Side-chain preferences of a nanobody against glutaredoxin-1

The target is glutaredoxin-1, a small redox enzyme, from a jawed vertebrate. The site spans a helical surface, a neighboring loop and part of a strand.

Target sequence: MAQEFVTARIKGDKVVVFLKPLCPYCVMAKDVLSKYGFKSGHLEFIDITGRDDMSEIQDYLNKITGERTVPRVFIGKKCVGGGSDVKALDKSGKLEGMLKSIGSLQ

Starting nanobody: QLQLVESGGGLVQAGGSMRLSCAASGTIFPYLMGWHRQAPGKQRELVAKIGFGWAYYDDSVKGRFTISRDNTKNTVYLQMNSLKVEDTAVYYCAADINYNGLPDYWGQGTQVTVSS

Folding the sequences together gives this model.
């Protein structure tokens, strides 16, 4: 079930990104986040490409976040948006503090 | 099916310099690119990895090695300066689509031998 798939992966102490790896905004999100030193298992990129339930996953992400598009970036339980949103958080200097506050960094 | 081919290895005297190249058969744009090495009797270890605006270096090579990427040529480089005998290894280019430290594609490797 798409709801169970999504909710099982979102945790308060990790960053989870639902993405399609070749999408340029997904590459942006991967690159921005991967420069930080995450604890093992606290940064997870979820490739939804080619899943039988891909459309249902995007529908559920739309229901809970207001947007169907990838990437969908969760810092802890909060969706912060897509690739451009996480890049903006990084440029403004806010991203590192958010990542530390949820206990996801080494 | 990304194929990676390393070149530029060989024999060099300690204190010398060498530049490795890694040519990819397709776009490297979505990948975290890196160099790993395996010395005789040791496990393969990360040397350096590169995103778009950042690079990471193992402490043993920091300040001596420089990784770079040219996405338009689909090529990754490793400039190695102030080489030490301890740098002797087979060097592998790697591409990691998931940015998880488990590369999806590896080159065949190029031997670097540093003589004292």

All structures and binding outcomes here are computed, and none has been checked by experiment. Residues are numbered sequentially along each chain, not by an antibody scheme, and belong to the nanobody unless marked as the target's. Each round is compared with the incumbent, the best design so far.

1. Would Phe52→Asn/Tyr99→Phe disrupt binding to the target? Yes, predicted binding falls sharply. In the starting design, Phe52 in CDR2 rests against target Val27 and Asp31, while Tyr99 in CDR3 lies against target Lys30, Ser34 and Phe45. The variant has no reliable bound structure, and this round cannot divide the blame between the substitutions. The start remains the incumbent.

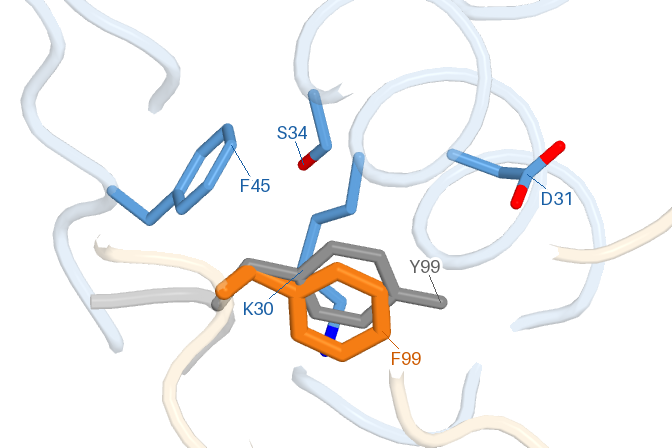
Tyr99→Phe, with the old side chain gray, the new one orange, and target Lys30, Asp31, Ser34 and Phe45 blue. Each close-up shows one of several predicted models, with close polar atoms joined by dashes; the discussion ignores those that don't recur across predictions.

2. Is Phe52→Tyr something I'd regret ordering? No, it improves predicted binding. Tyrosine keeps the packing against target Val27 and Asp31 and the backbone hydrogen bond to that aspartate, and neighboring Gly53 gains a backbone bond to it too. The added hydroxyl has no evident partner, so it may help indirectly by settling the loop. Tyr52 is carried forward.

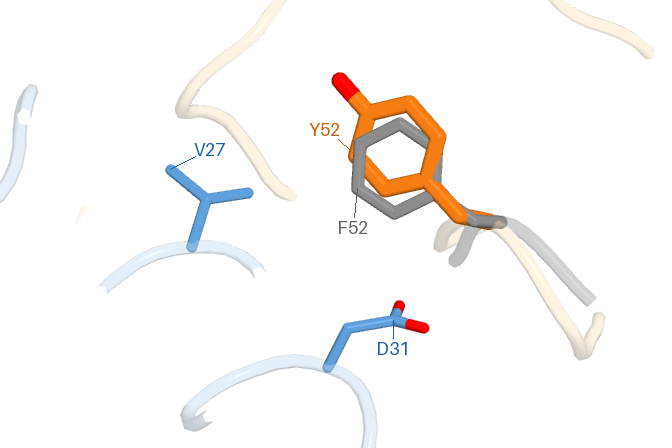
Phe52→Tyr beside target Val27 and Asp31.

3. Is the Trp54→Tyr variant predicted to bind more strongly? No, it is expected to bind far more weakly. Trp54 in CDR2 hydrogen-bonds to both the backbone and side chain of target Asp31 and leans on target Ser34 and Lys35. With tyrosine, no dependable complex emerges, suggesting that the smaller ring cannot reproduce the indole's fit. Trp54 stays.

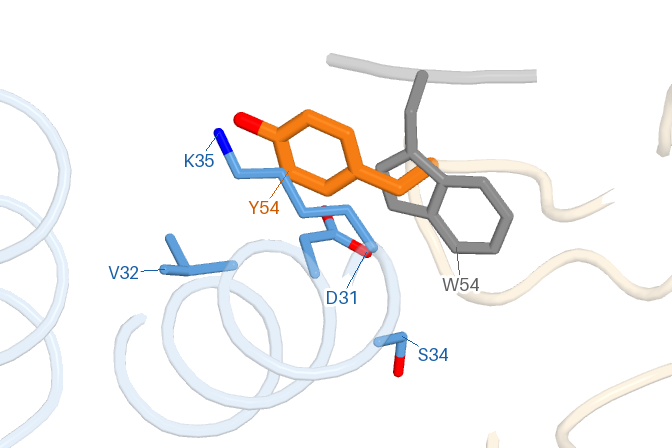
Trp54→Tyr near target Asp31, Ser34 and Lys35.

4. Is it true that Ile97→Glu/Asn98→Val would leave binding unaffected? No, predicted binding drops steeply. In CDR3, Ile97 touches target Pro21 and bonds through its backbone to target Lys30, whereas Asn98 only grazes target Phe45. The variant cannot be placed reliably. A charge against the nonpolar proline is a plausible cause, but valine may contribute, and both are discarded.

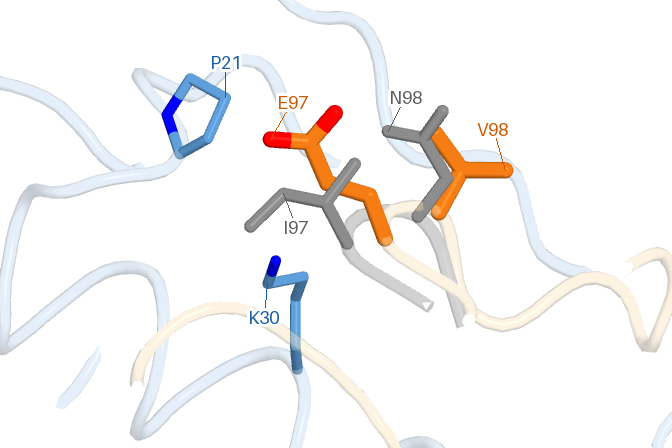
Ile97→Glu/Asn98→Val with target Pro21 and Lys30.

5. Would Gly51→Arg disrupt binding? Yes, modeled binding is badly disrupted. Gly51 in CDR2 just brushes target Asp31. Arginine could in principle pair with that carboxylate, yet no convincing bound arrangement results. There is probably too little room for a long side chain, and glycine is retained.

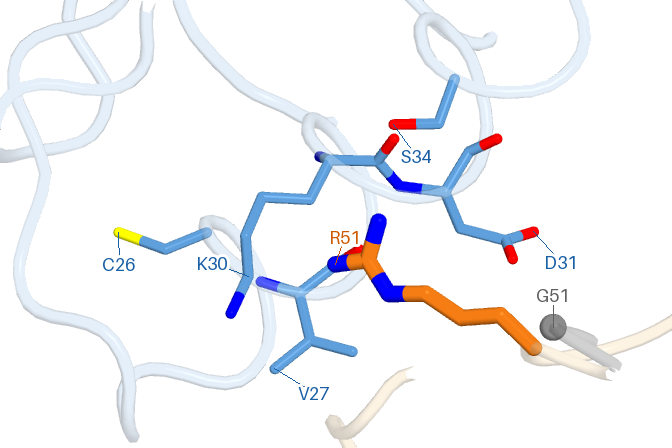
Gly51→Arg, laid onto the earlier design's pose, near target Cys26, Val27, Lys30, Asp31 and Ser34.

6. Would I regret ordering Gly53→Ala? Not really; predicted binding is about the same. Alanine preserves the backbone hydrogen bond to target Asp31, and its methyl group seems to fit without adding a contact. The incumbent keeps Gly53.

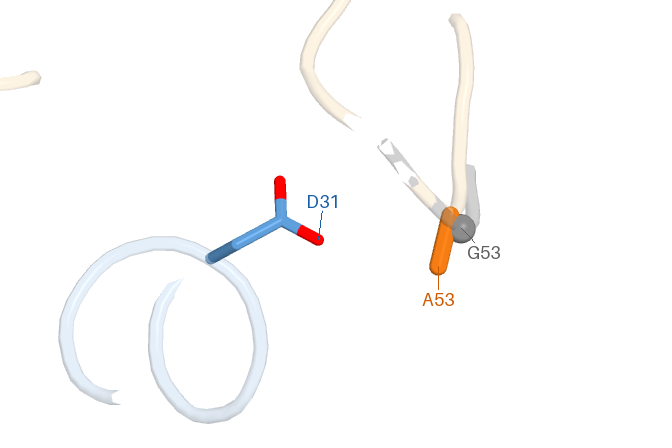
Gly53→Ala beside target Asp31.

7. Is Tyr99→Phe alone predicted to strengthen binding? No, computed binding is much weaker. Removing only the hydroxyl from the ring that meets target Lys30, Ser34 and Phe45 leaves no trustworthy complex. Tyr99 shows no hydrogen bond to the target in the incumbent, so the contacts do not explain so large a loss. Tyrosine stays.

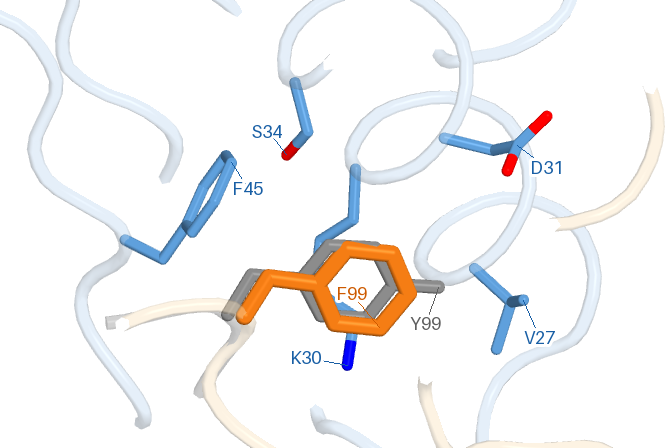
Tyr99→Phe among target Val27, Lys30, Asp31, Ser34 and Phe45.

8. Is it true that Pro30→Gly/Ile97→Leu would leave binding unaffected? No, predicted binding rises greatly. Position 30 in CDR1 gives up its contact with target Leu22, while Leu97 reaches both Pro21 and Leu22 of the target. Both positions keep their backbone bonds to target Lys30, and Tyr99 gains a hydrogen bond to target Asp31. Leucine may cover this nonpolar loop better, and glycine may relax CDR1, but neither is tested alone. Both enter the incumbent.

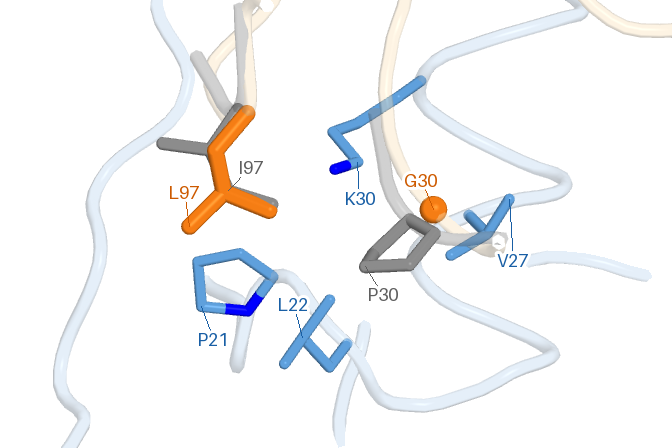
Pro30→Gly/Ile97→Leu with target Pro21, Leu22, Val27 and Lys30.

9. Would Phe29→Leu/Trp54→Asn disrupt binding? Yes, a severe loss is predicted. Phe29 in CDR1 covers target Pro24 and Val27, and Trp54 engages target Asp31, Ser34 and Lys35. Replacing both rings with smaller groups leaves the binding geometry uncertain, probably through lost packing, though their separate costs are unknown. The incumbent stands.

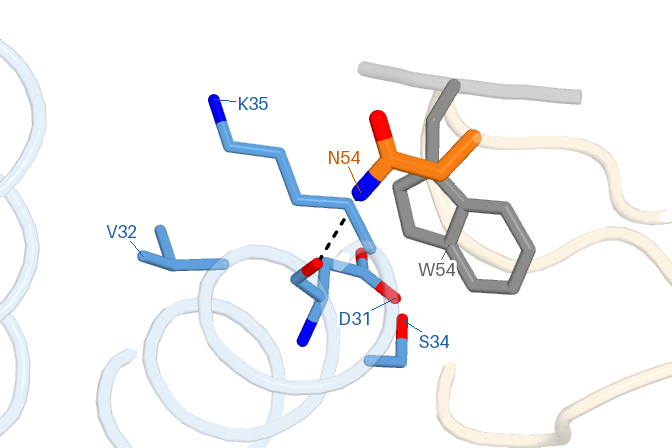
Trp54→Asn near target Asp31, Ser34 and Lys35.

10. Is Tyr52→Pro an order I'd regret? Probably; predicted binding gets much worse. Proline still touches target Asp31 but loses the backbone bond to it, along with the contact with target Val27. That fits a residue with a short reach and no backbone NH to donate. Tyr52 is kept.

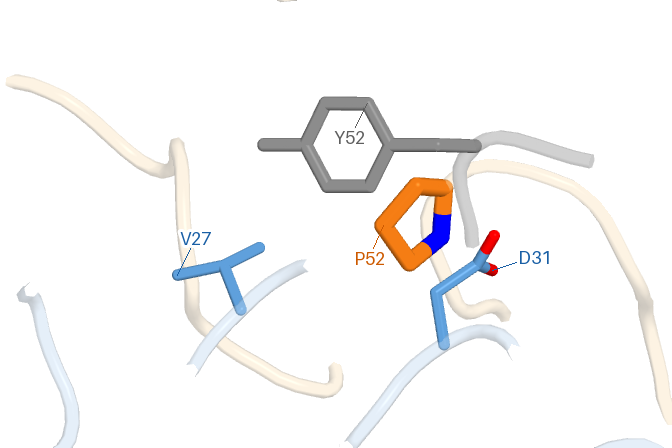
Tyr52→Pro beside target Val27 and Asp31.

11. Is the Leu97→Thr variant predicted to bind more strongly? No, it is modeled as far weaker. Leucine spans target Pro21 and Leu22, whereas the threonine variant finds no credible placement. A shorter, more polar side chain likely suits this greasy patch poorly, which agrees with round 4. Leu97 remains.

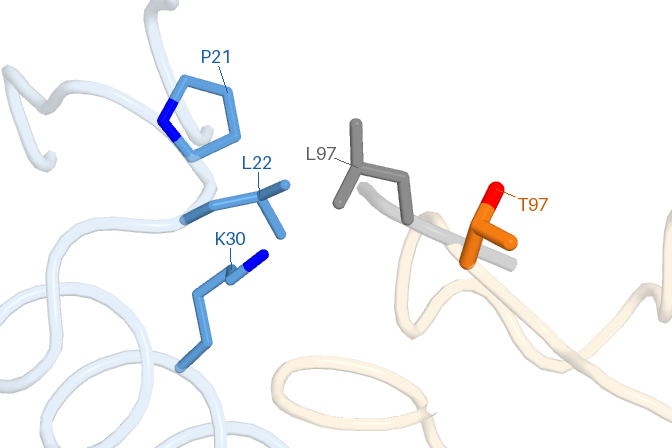
Leu97→Thr with target Pro21, Leu22 and Lys30.

12. Is it true that Gly30→Glu/Tyr52→Phe would leave binding unaffected? No, expected binding drops sharply. Gly30 and Tyr52 make backbone bonds to target Lys30 and Asp31, respectively, and the variant's contacts are too uncertain to read. Phenylalanine reverses the favorable substitution of round 2, and glutamate may crowd the lysine despite its complementary charge. Their shares are unresolved, and neither is adopted.

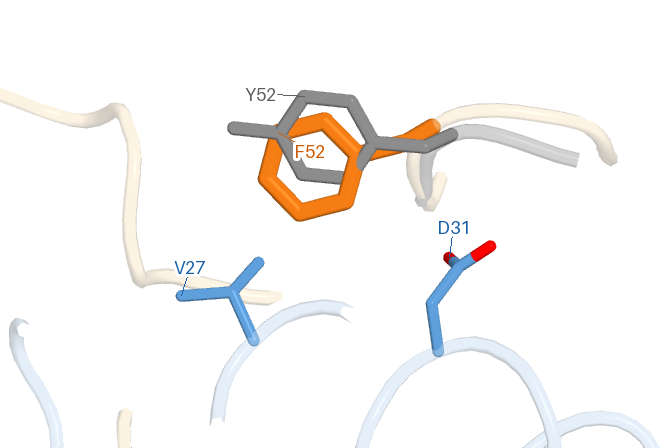
Tyr52→Phe beside target Val27 and Asp31.

13. Would Phe29→Ser disrupt binding? Yes, predicted binding suffers heavily. The ring's packing against target Pro24 and Val27 disappears, and serine merely skims target Leu22. Tyr99 also loses its hydrogen bond to target Asp31. A small polar group apparently cannot cover this hydrophobic surface, so Phe29 stays.

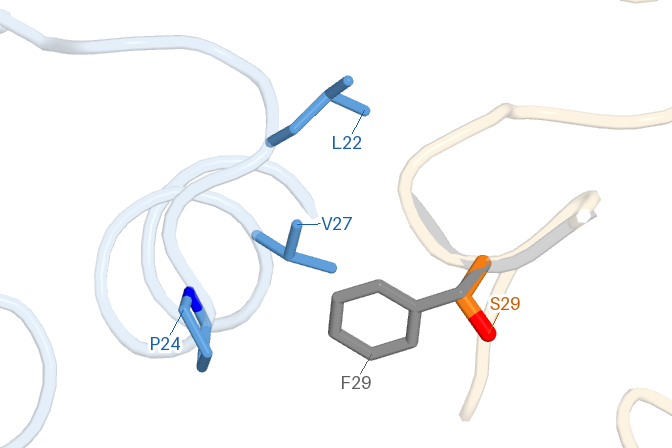
Phe29→Ser near target Leu22, Pro24 and Val27.

14. Would I regret ordering Tyr52→Arg? Probably; modeled binding gets worse. Arginine retains the backbone bond to target Asp31 but loses the packing against that residue and target Val27, and Gly53 loses its own bond to the aspartate. No salt bridge appears in return, suggesting that a ring serves better here than a positive charge. The incumbent is unchanged.

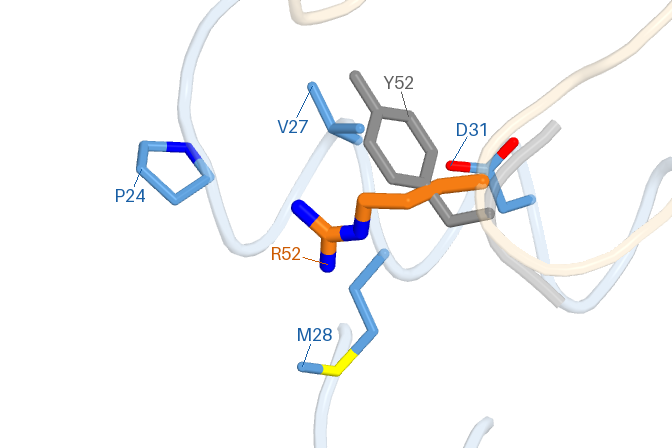
Tyr52→Arg among target Pro24, Val27, Met28 and Asp31.

15. Is the Gly53→Thr variant predicted to bind more strongly? Yes, its computed binding is stronger. Threonine keeps the backbone bond to target Asp31, adds a second hydrogen bond and nestles against the same residue, although Tyr99's bond to it is lost. Since alanine makes little difference in round 6, the gain plausibly comes from threonine's hydroxyl and extra reach. Thr53 is carried forward.

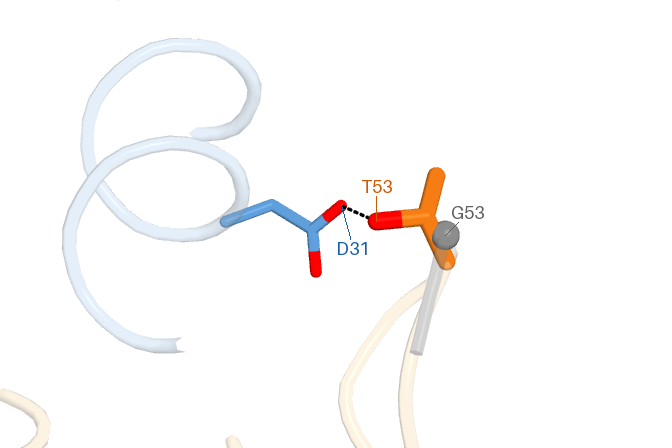
Gly53→Thr beside target Asp31.

16. Is it true that Thr53→Tyr/Tyr99→Asp would leave binding unaffected? No, a large drop is predicted. Tyr53 retains only the backbone bond to target Asp31. Asp99 hydrogen-bonds to target Ser34 and still touches target Phe45, but the packing against target Lys30 and Ser34 is gone. Either loss could matter, as could a new negative charge near target Asp31. Neither substitution is kept.

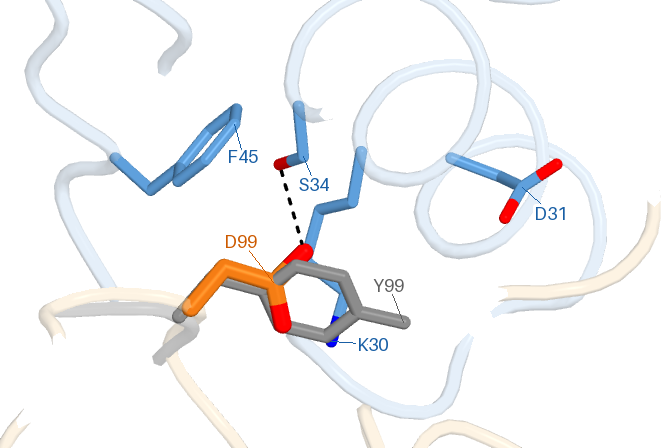
Tyr99→Asp among target Lys30, Asp31, Ser34 and Phe45.

The best design overall comes from round 15, carries Pro30→Gly/Phe52→Tyr/Gly53→Thr/Ile97→Leu, and is predicted to bind far better than the start, with a confidently modeled interface.

Final nanobody: QLQLVESGGGLVQAGGSMRLSCAASGTIFGYLMGWHRQAPGKQRELVAKIGYTWAYYDDSVKGRFTISRDNTKNTVYLQMNSLKVEDTAVYYCAADLNYNGLPDYWGQGTQVTVSS

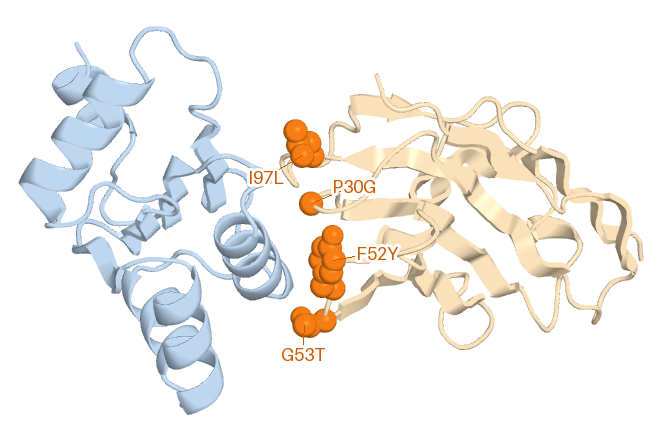
The final complex, with the target pale blue, the nanobody pale orange, and side chains that differ from the start as orange spheres.

The predictions favor a binder that surrounds target Asp31 with hydrogen bonds from uncharged CDR2 residues: an aromatic at 52, preferably tyrosine, a small hydroxyl-bearing threonine at 53, and tryptophan at 54. They also favor hydrophobic cover, with Phe29 over target Pro24 and Val27 and Leu97 over target Pro21 and Leu22. Gly30 and Leu97, favored as a pair, hold target Lys30 through their backbones, while position 99 calls for tyrosine against target Lys30, Ser34 and Phe45.

The same predictions argue against arginine at 51 or 52 as a partner for target Asp31, proline at 52, and small polar residues at 29 or 97. Even swaps between aromatics, such as Trp54→Tyr and Tyr99→Phe, are expected to be very costly.